The site on this target poses a mixed problem. Along its helices runs a greasy strip made of I177, A180, F181, M184 and L188, which a binder should cover with nonpolar side chains. Charges crowd in on both sides of it: R80, R84, K183 and K192 are basic, while E122, E150, D173, E176, E187 and E191 are acidic. A binder has to bury the grease without setting like charges against each other or leaving polar groups stranded.

The target is protein NinG; the sequence used here may be one domain of it.

Target sequence: MTLKATRRKCKACREWFKPVMASQLVCSIPCAKAAGQSLKANKRAAERRKETREAKRRLKTRSDHMRDAQKAFNAYIRERDQGRPCISCGRNDGEVRAQAVGGTWDCGHYRSVGASPELRFEPLNAHRQCKRCNRDMSGRVVDYRINLIERIGQAAVDWLEGPHDPKKYTIQDLIEIKLAFTKMKRELEKEKA

The binder is a 63-residue minibinder that meets the site with two helices. Helix 1 lies along the target's E187, L188 and E191, and helix 2 covers I177, A180, F181 and M184 before reaching the loop around I152 and G153.

Starting design: MSSRERDRREEAALRLEIRVLQRLEADIKQGKSGSGSPMLAIVEAELRFARRLLRRLERRRRS

This is the structural model for those sequences.
Amino acid sequence: MTLKATRRKCKACREWFKPVMASQLVCSIPCAKAAGQSLKANKRAAERRKETREAKRRLKTRSDHMRDAQKAFNAYIRERDQGRPCISCGRNDGEVRAQAVGGTWDCGHYRSVGASPELRFEPLNAHRQCKRCNRDMSGRVVDYRINLIERIGQAAVDWLEGPHDPKKYTIQDLIEIKLAFTKMKRELEKEKA
Amino acid sequence: MSSRERDRREEAALRLEIRVLQRLEADIKQGKSGSGSPMLAIVEAELRFARRLLRRLERRRRS
Repeated sequence: MTLKATRRKCKACREWFKPVMASQLVCSIPCAKAAGQSLKANKRAAERRKETREAKRRLKTRSDHMRDAQKAFNAYIRERDQGRPCISCGRNDGEVRAQAVGGTWDCGHYRSVGASPELRFEPLNAHRQCKRCNRDMSGRVVDYRINLIERIGQAAVDWLEGPHDPKKYTIQDLIEIKLAFTKMKRELEKEKA
Repeated sequence: MSSRERDRREEAALRLEIRVLQRLEADIKQGKSGSGSPMLAIVEAELRFARRLLRRLERRRRS
């Protein structure tokens, strides 16, 4: 049995033609060439859309890795400084009140991440600080600096306040930073147990 | 709590931190080549400054 041949619109020129087989979508060799070029253009457009999606995914992933690395760093600093007084006011665990959310302690940065992004993972730039000093007193920077000089020395504080080369963090850099501070925190916890 | 007791507790905490960091440094060097590791660089930087803090406390105690 043969299929009854009906007229079909050519996909390239849109003119009616009579196909010789069910799979024939174009009426002529020039139209087959034009359809092939249109298919090629559609594939290139799809490839560009895929490349754009992958670029957006990398950007979103980098932001997520930055956040995770920062959390790991901040948690390490709080563990390192367990038992040490607030860098600004000098009060310790029995002298500060825990808040209902977030506990008692912050990781206070001497040079803020906004002002000095190159120091965001520098352990000398971060010390345990009570939430009152950090949040309610805008970091209490004058007292922070006085006590920081006593803790780490004038030369180290001068270095923190001086110029620093810009830092760019790849996704791999952020993964390794997160792993380093996570590992360092865990090992401190084990040694204290 | 006295100033001497506070310094003694801080010295103990620094010695504990140095011990942990030295172990991490050794583990990384055994499991990797000794060059180019960002984790090794982070551990070594923290170790240098922890030793600096300990030396400052030790000088204060001698005086």

The structures and the binding outcomes described here were all computed; nothing was measured in a laboratory. Each candidate below was compared with the template, the best design up to that point.

## Candidate 1: E10Y/E17Y

Both edits fell on helix 1 of the binder, and each swapped an acid for a tyrosine. In the template, E10 formed a salt bridge with the target's R84. E17 hydrogen-bonded to the target's Y76 and lay against R80 and L188.

The candidate ranked far lower, so the starting design remained the template. The modelled complex could not be placed reliably, so there are no new contacts to read. One plausible factor is charge: two acids facing a basic patch were lost together. The pair was tested as a unit, so neither edit can be singled out.

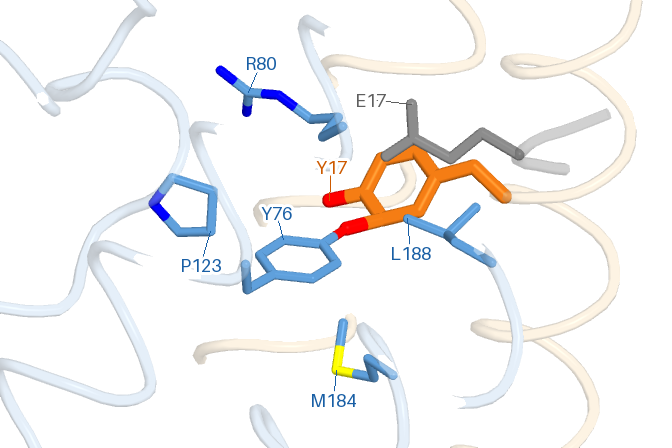
The binder's E17Y edit near target residues Y76, R80, P123, M184 and L188, with the old side chain in gray, the new one in orange and the target in blue. Throughout, dashed lines are the polar contacts of just the one model drawn; the text follows the consensus of the predictions, so the two can differ.

## Candidate 2: P38L

P38 sits at the start of the binder's helix 2, where it touched only E176 of the target. The edit put leucine there.

Computed binding went up, and P38L was carried into the template. L38 still met E176 and now also reached D173 and I177. The likely reason is size: leucine has a longer nonpolar side chain than proline, and I177 gives it a greasy partner.

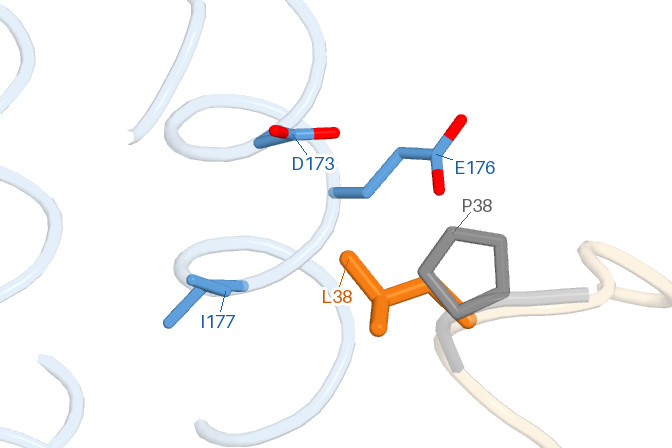
The P38L edit beside target residues D173, E176 and I177.

## Candidate 3: L16I/L38F

This candidate changed one residue on each helix. L16, on helix 1, packed against the target's E191 and K192. L38, the newly placed leucine, touched D173, E176 and I177.

It scored below the template, which was kept. I16 held on to E191 but lost K192, while F38 kept D173 and I177 but lost E176. R23 of the binder picked up a salt bridge with E187, yet that did not rescue the ranking. Both new side chains differ from leucine in shape and may fit less well, though the test cannot say which edit cost more.

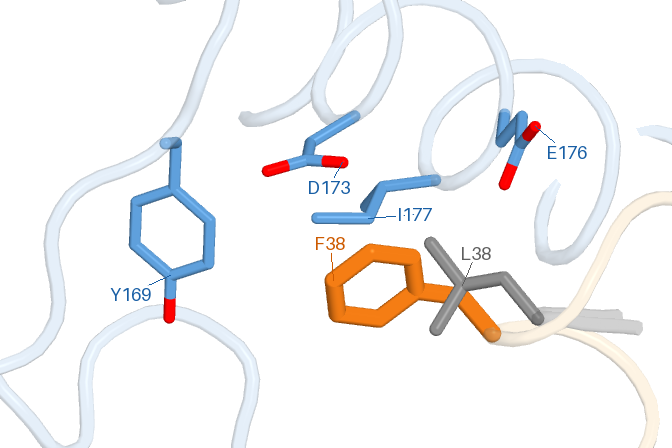
The L38F edit beside target residues Y169, D173, E176 and I177.

## Candidate 4: L38H

The same helix 2 position was edited again, this time alone, with histidine replacing the leucine that touched D173, E176 and I177.

This version ranked lower, and L38 stayed. H38 touched the same three target residues, so the contact list does not explain the drop. Polarity might: histidine is a poorer match than leucine for the nonpolar side chain of I177.

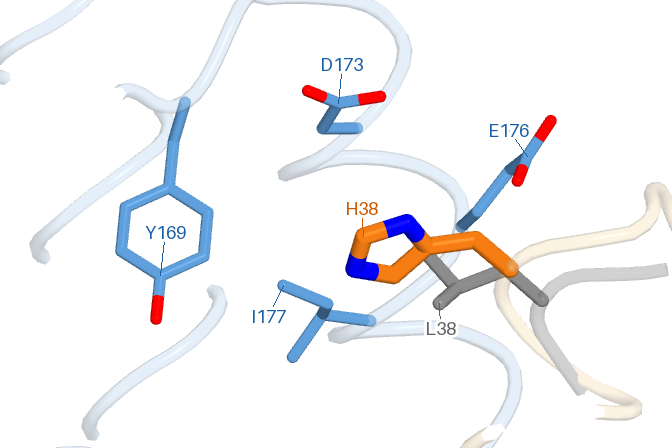
The L38H edit beside target residues Y169, D173, E176 and I177.

## Candidate 5: R23Y

R23 is on the binder's helix 1, where it formed a salt bridge with the target's E191. The edit replaced it with tyrosine.

The change was predicted to be harmful, and the template did not change. Y23 rested against E187, and the salt bridge to E191 was gone. Some contacts appeared elsewhere, including a salt bridge between the binder's D27 and the target's K183, but they did not make up the difference. The probable cause is charge, since tyrosine cannot balance the acids at E187 and E191 as arginine can.

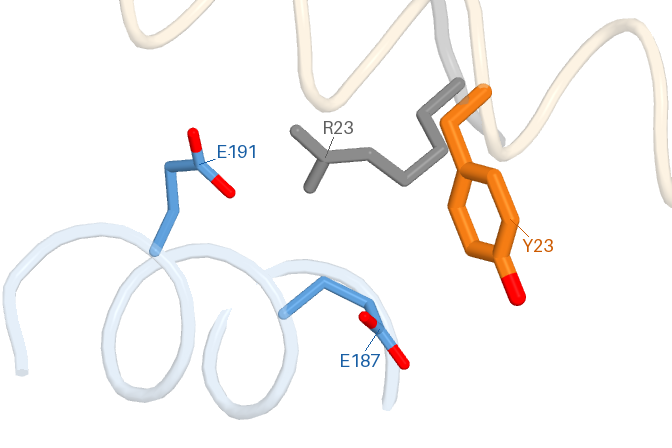
The R23Y edit beside target residues E187 and E191.

## Candidate 6: L14N/L16F

Both edits were on helix 1. L14 was at the margin of the interface, only just within reach of the target's R84. L16 packed against E191 and K192.

Computed binding went down, leaving the template as it was. N14 remained marginal. F16 kept E191, gained L188 and lost K192, while several binder residues shifted their contacts: L24 lost E187, and I42 lost M184. Phenylalanine's bulk may have disturbed the neighboring packing, but because L14N came along with it, that remains a guess.

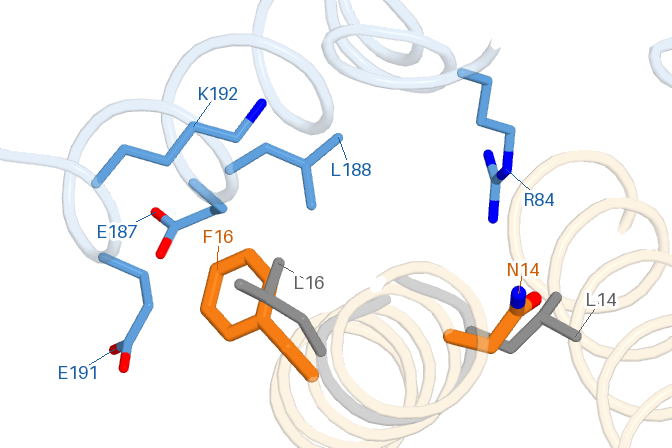
The L14N and L16F edits near target residues R84, E187, L188, E191 and K192.

## Candidate 7: R56W/R60W

These two arginines lie toward the end of helix 2. The side chain of R56 hydrogen-bonded to the backbone of the target's E150 and packed against I152 and G153. R60 also hydrogen-bonded to the backbone of E150, and formed a salt bridge with its acidic side chain.

With both replaced by tryptophan, the candidate scored below the template, and the arginines stayed. W56 was left with only a marginal approach to E150, and W60 had no lasting contact with the target. The inference is again about charge: tryptophan is large but neutral, so it cannot form a salt bridge with E150. How the loss divides between the two positions is unknown.

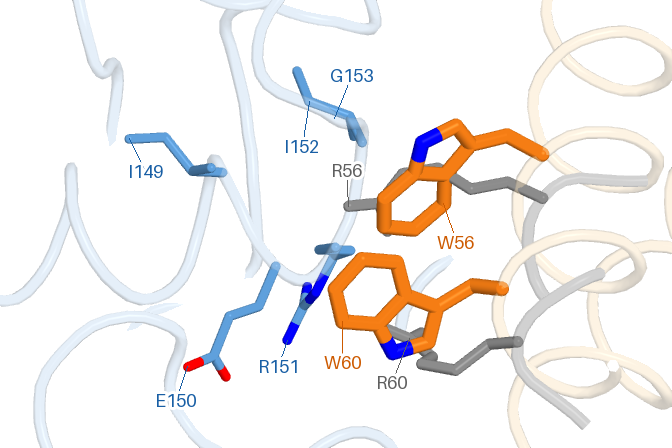
The R56W and R60W edits near target residues I149, E150, R151, I152 and G153.

## Candidate 8: E17F

Position 17 on helix 1 came up again, without a partner edit. In the current template, E17 hydrogen-bonded to the target's Y76 and packed against R80.

The swap to phenylalanine was predicted to be harmless but no improvement: it ranked level with the template, which was retained. F17 packed against Y76, R80 and L188. Nonpolar contact with L188 may have offset the lost hydrogen bond, suggesting that the acid is useful here without being essential.

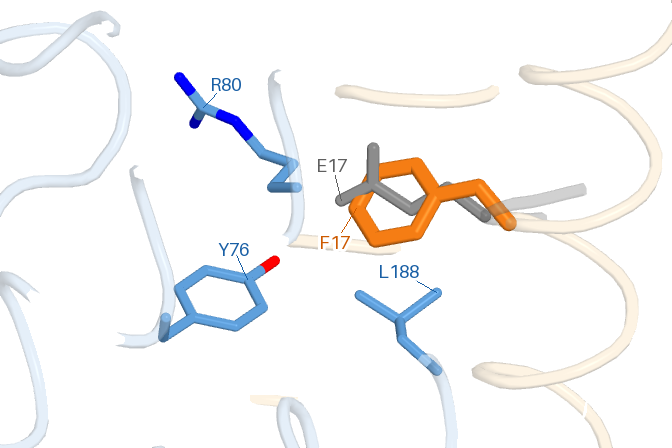
The E17F edit beside target residues Y76, R80 and L188.

## Candidate 9: F49L

F49, on helix 2, packed against the target's L124. The edit exchanged its aromatic ring for the smaller leucine.

There was next to no change in computed binding, and F49 was kept. L49 still touched L124 and added P123. One nonpolar side chain had replaced another in a nonpolar contact, which probably explains why so little happened.

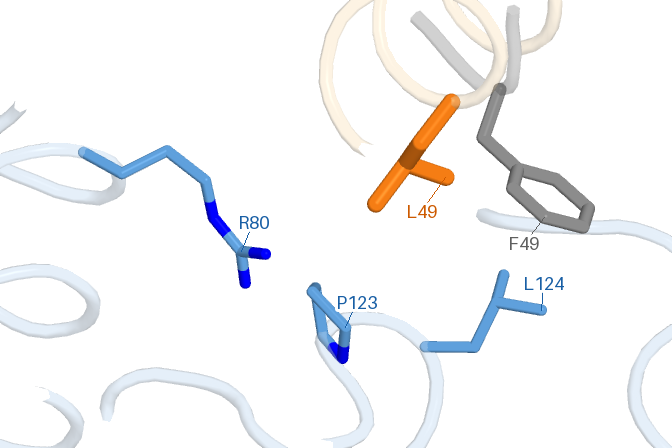
The F49L edit beside target residues R80, P123 and L124.

## Candidate 10: E10D/A45H

One edit was conservative, shortening the acid at position 10 on helix 1, where E10 packed against R84 and formed a salt bridge with it. The other placed histidine at position 45 on helix 2, where A45 had no steady contact with the target.

The candidate ranked higher, and both edits joined the template. D10 kept the salt bridge with R84. H45 gained a hydrogen bond to the target's E122 and packed against it. That new polar partner for an acidic residue is a reasonable explanation, but the edits were never separated, so the credit is shared.

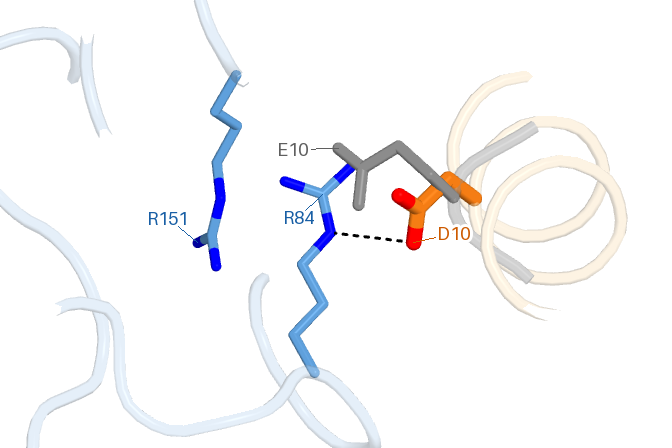
The E10D edit beside target residues R84 and R151.

## Candidate 11: M39R

M39 sits near the start of helix 2 and packed against the target's A180. The edit replaced this nonpolar side chain with a charged arginine.

It scored far below the template, which was left unchanged. No trustworthy placement came out of the modelling, so the contacts of R39 are unknown. A likely problem is the setting: arginine brings a positive charge to a spot beside small, nonpolar A180, with basic K183 close by.

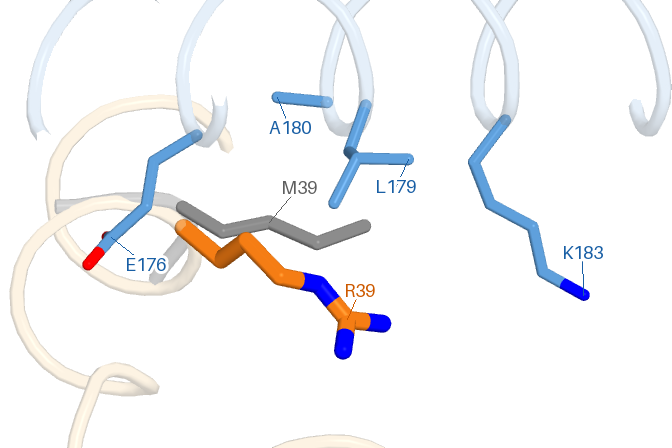
The M39R edit, laid onto the earlier design's pose, near target residues E176, L179, A180 and K183.

## Candidate 12: E17L/V43L

E17 once more contacted the target's Y76, R80 and L188, with a hydrogen bond to Y76. V43, on helix 2, packed against M184. Both became leucine.

Predicted binding held about level, so neither edit was adopted. L17 kept R80 and L188 without the hydrogen bond, and L43 still packed against M184. As with phenylalanine, nonpolar contact at position 17 may compensate for the missing polar one, although V43L could have contributed to the balance.

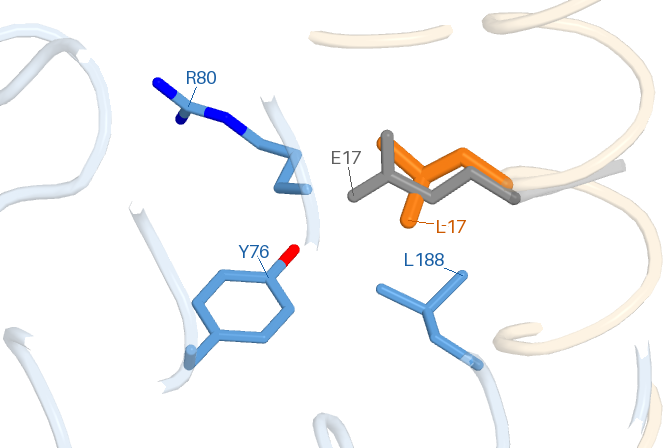
The E17L edit beside target residues Y76, R80 and L188.

## Candidate 13: F49N

F49 was still packed against the target's L124. This edit replaced it with asparagine, which is smaller and polar.

Computed binding rose, and F49N entered the template. N49 kept its contact with L124 and added a hydrogen bond to E122. That polar contact is the probable gain, because neither phenylalanine nor leucine has a side chain able to make it.

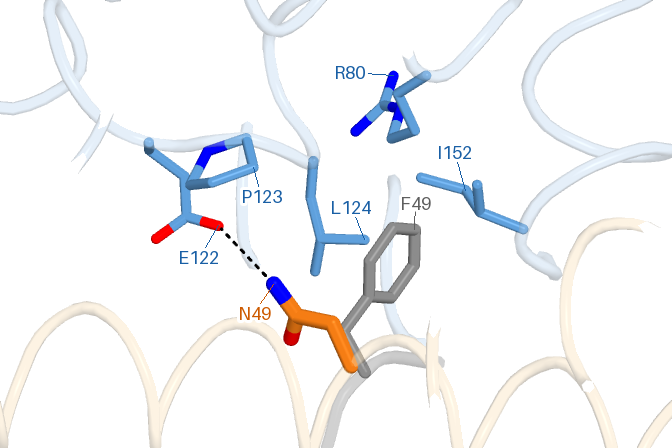
The F49N edit near target residues R80, E122, P123, L124 and I152.

## Candidate 14: K29R

K29 lies at the far end of helix 1 and had no steady contact with the target. The edit exchanged one basic residue for another.

The candidate ranked about even with the template, and K29 stayed. R29 made no steady contact either. With the charge preserved and the target out of reach, little was likely to change.

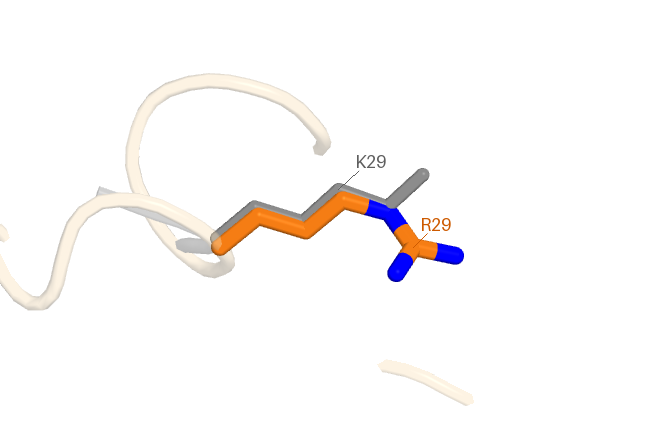
The K29R edit, with no target residue close enough to be drawn.

## Candidate 15: M39R

The arginine edit at position 39 was repeated, now in a template carrying N49. Here M39 packed against the target's A180 and K183, and its backbone hydrogen-bonded to E176.

The edit was again predicted to be very harmful, and M39 was kept. Once more the modelling gave no dependable pose. The same inference holds: a positive charge suits neither A180 nor the basic K183.

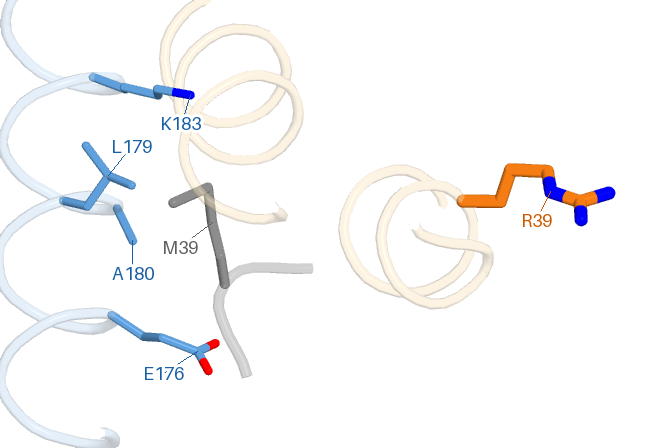
The M39R edit, laid onto the earlier design's pose, near target residues E176, L179, A180 and K183.

## The resulting design

The best design is the template left by F49N. It carries P38L, E10D, A45H and F49N, and it ranks far above the starting design in predicted binding.

Final design: MSSRERDRRDEAALRLEIRVLQRLEADIKQGKSGSGSLMLAIVEHELRNARRLLRRLERRRRS

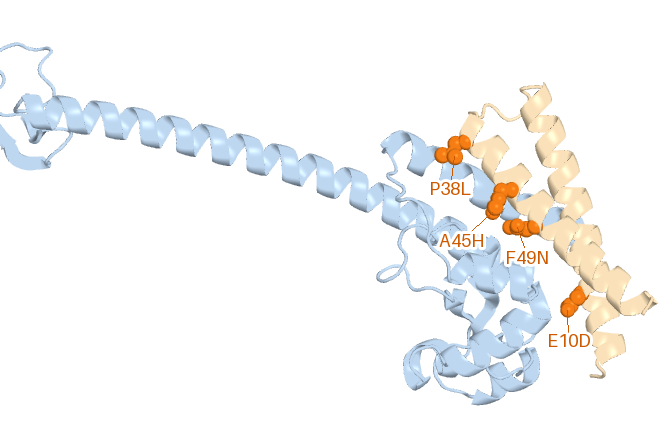
The whole final complex, with the target in pale blue, the binder in pale orange and the side chains that differ from the start as orange spheres.

## What this target wants from a binder

The predictions favor a nonpolar core on helix 2. Position 38 does best with leucine: proline and histidine both ranked lower, as did phenylalanine, though that was tested alongside another edit. Position 39 should stay nonpolar, since arginine there failed badly in two templates. I42 covers I177, A180 and F181, and although it was never edited, its contacts argue for keeping it greasy.

Around that core, charges should be matched. On helix 1, the predictions favor arginine at 23, facing E187 and E191, and an acid at 10, facing R84, although the evidence at 10 comes only from paired edits. On helix 2, arginines at 56 and 60 suit E150 and its loop better than a pair of tryptophans. E46 contacts both Y76 and R80 and looks worth keeping, but it was not tested.

Near E122, side chains that can hydrogen-bond look useful. Asparagine at 49 outranked phenylalanine, and histidine at 45 was part of a successful pair. Position 17 is more forgiving, accepting glutamate, phenylalanine or, in a paired test, leucine. Leucine at 16 is the safer choice, though both alternatives were tried only in combination.

The main things to avoid are a positive charge beside A180 and K183, and bulky neutral side chains where an arginine already pairs with an acid.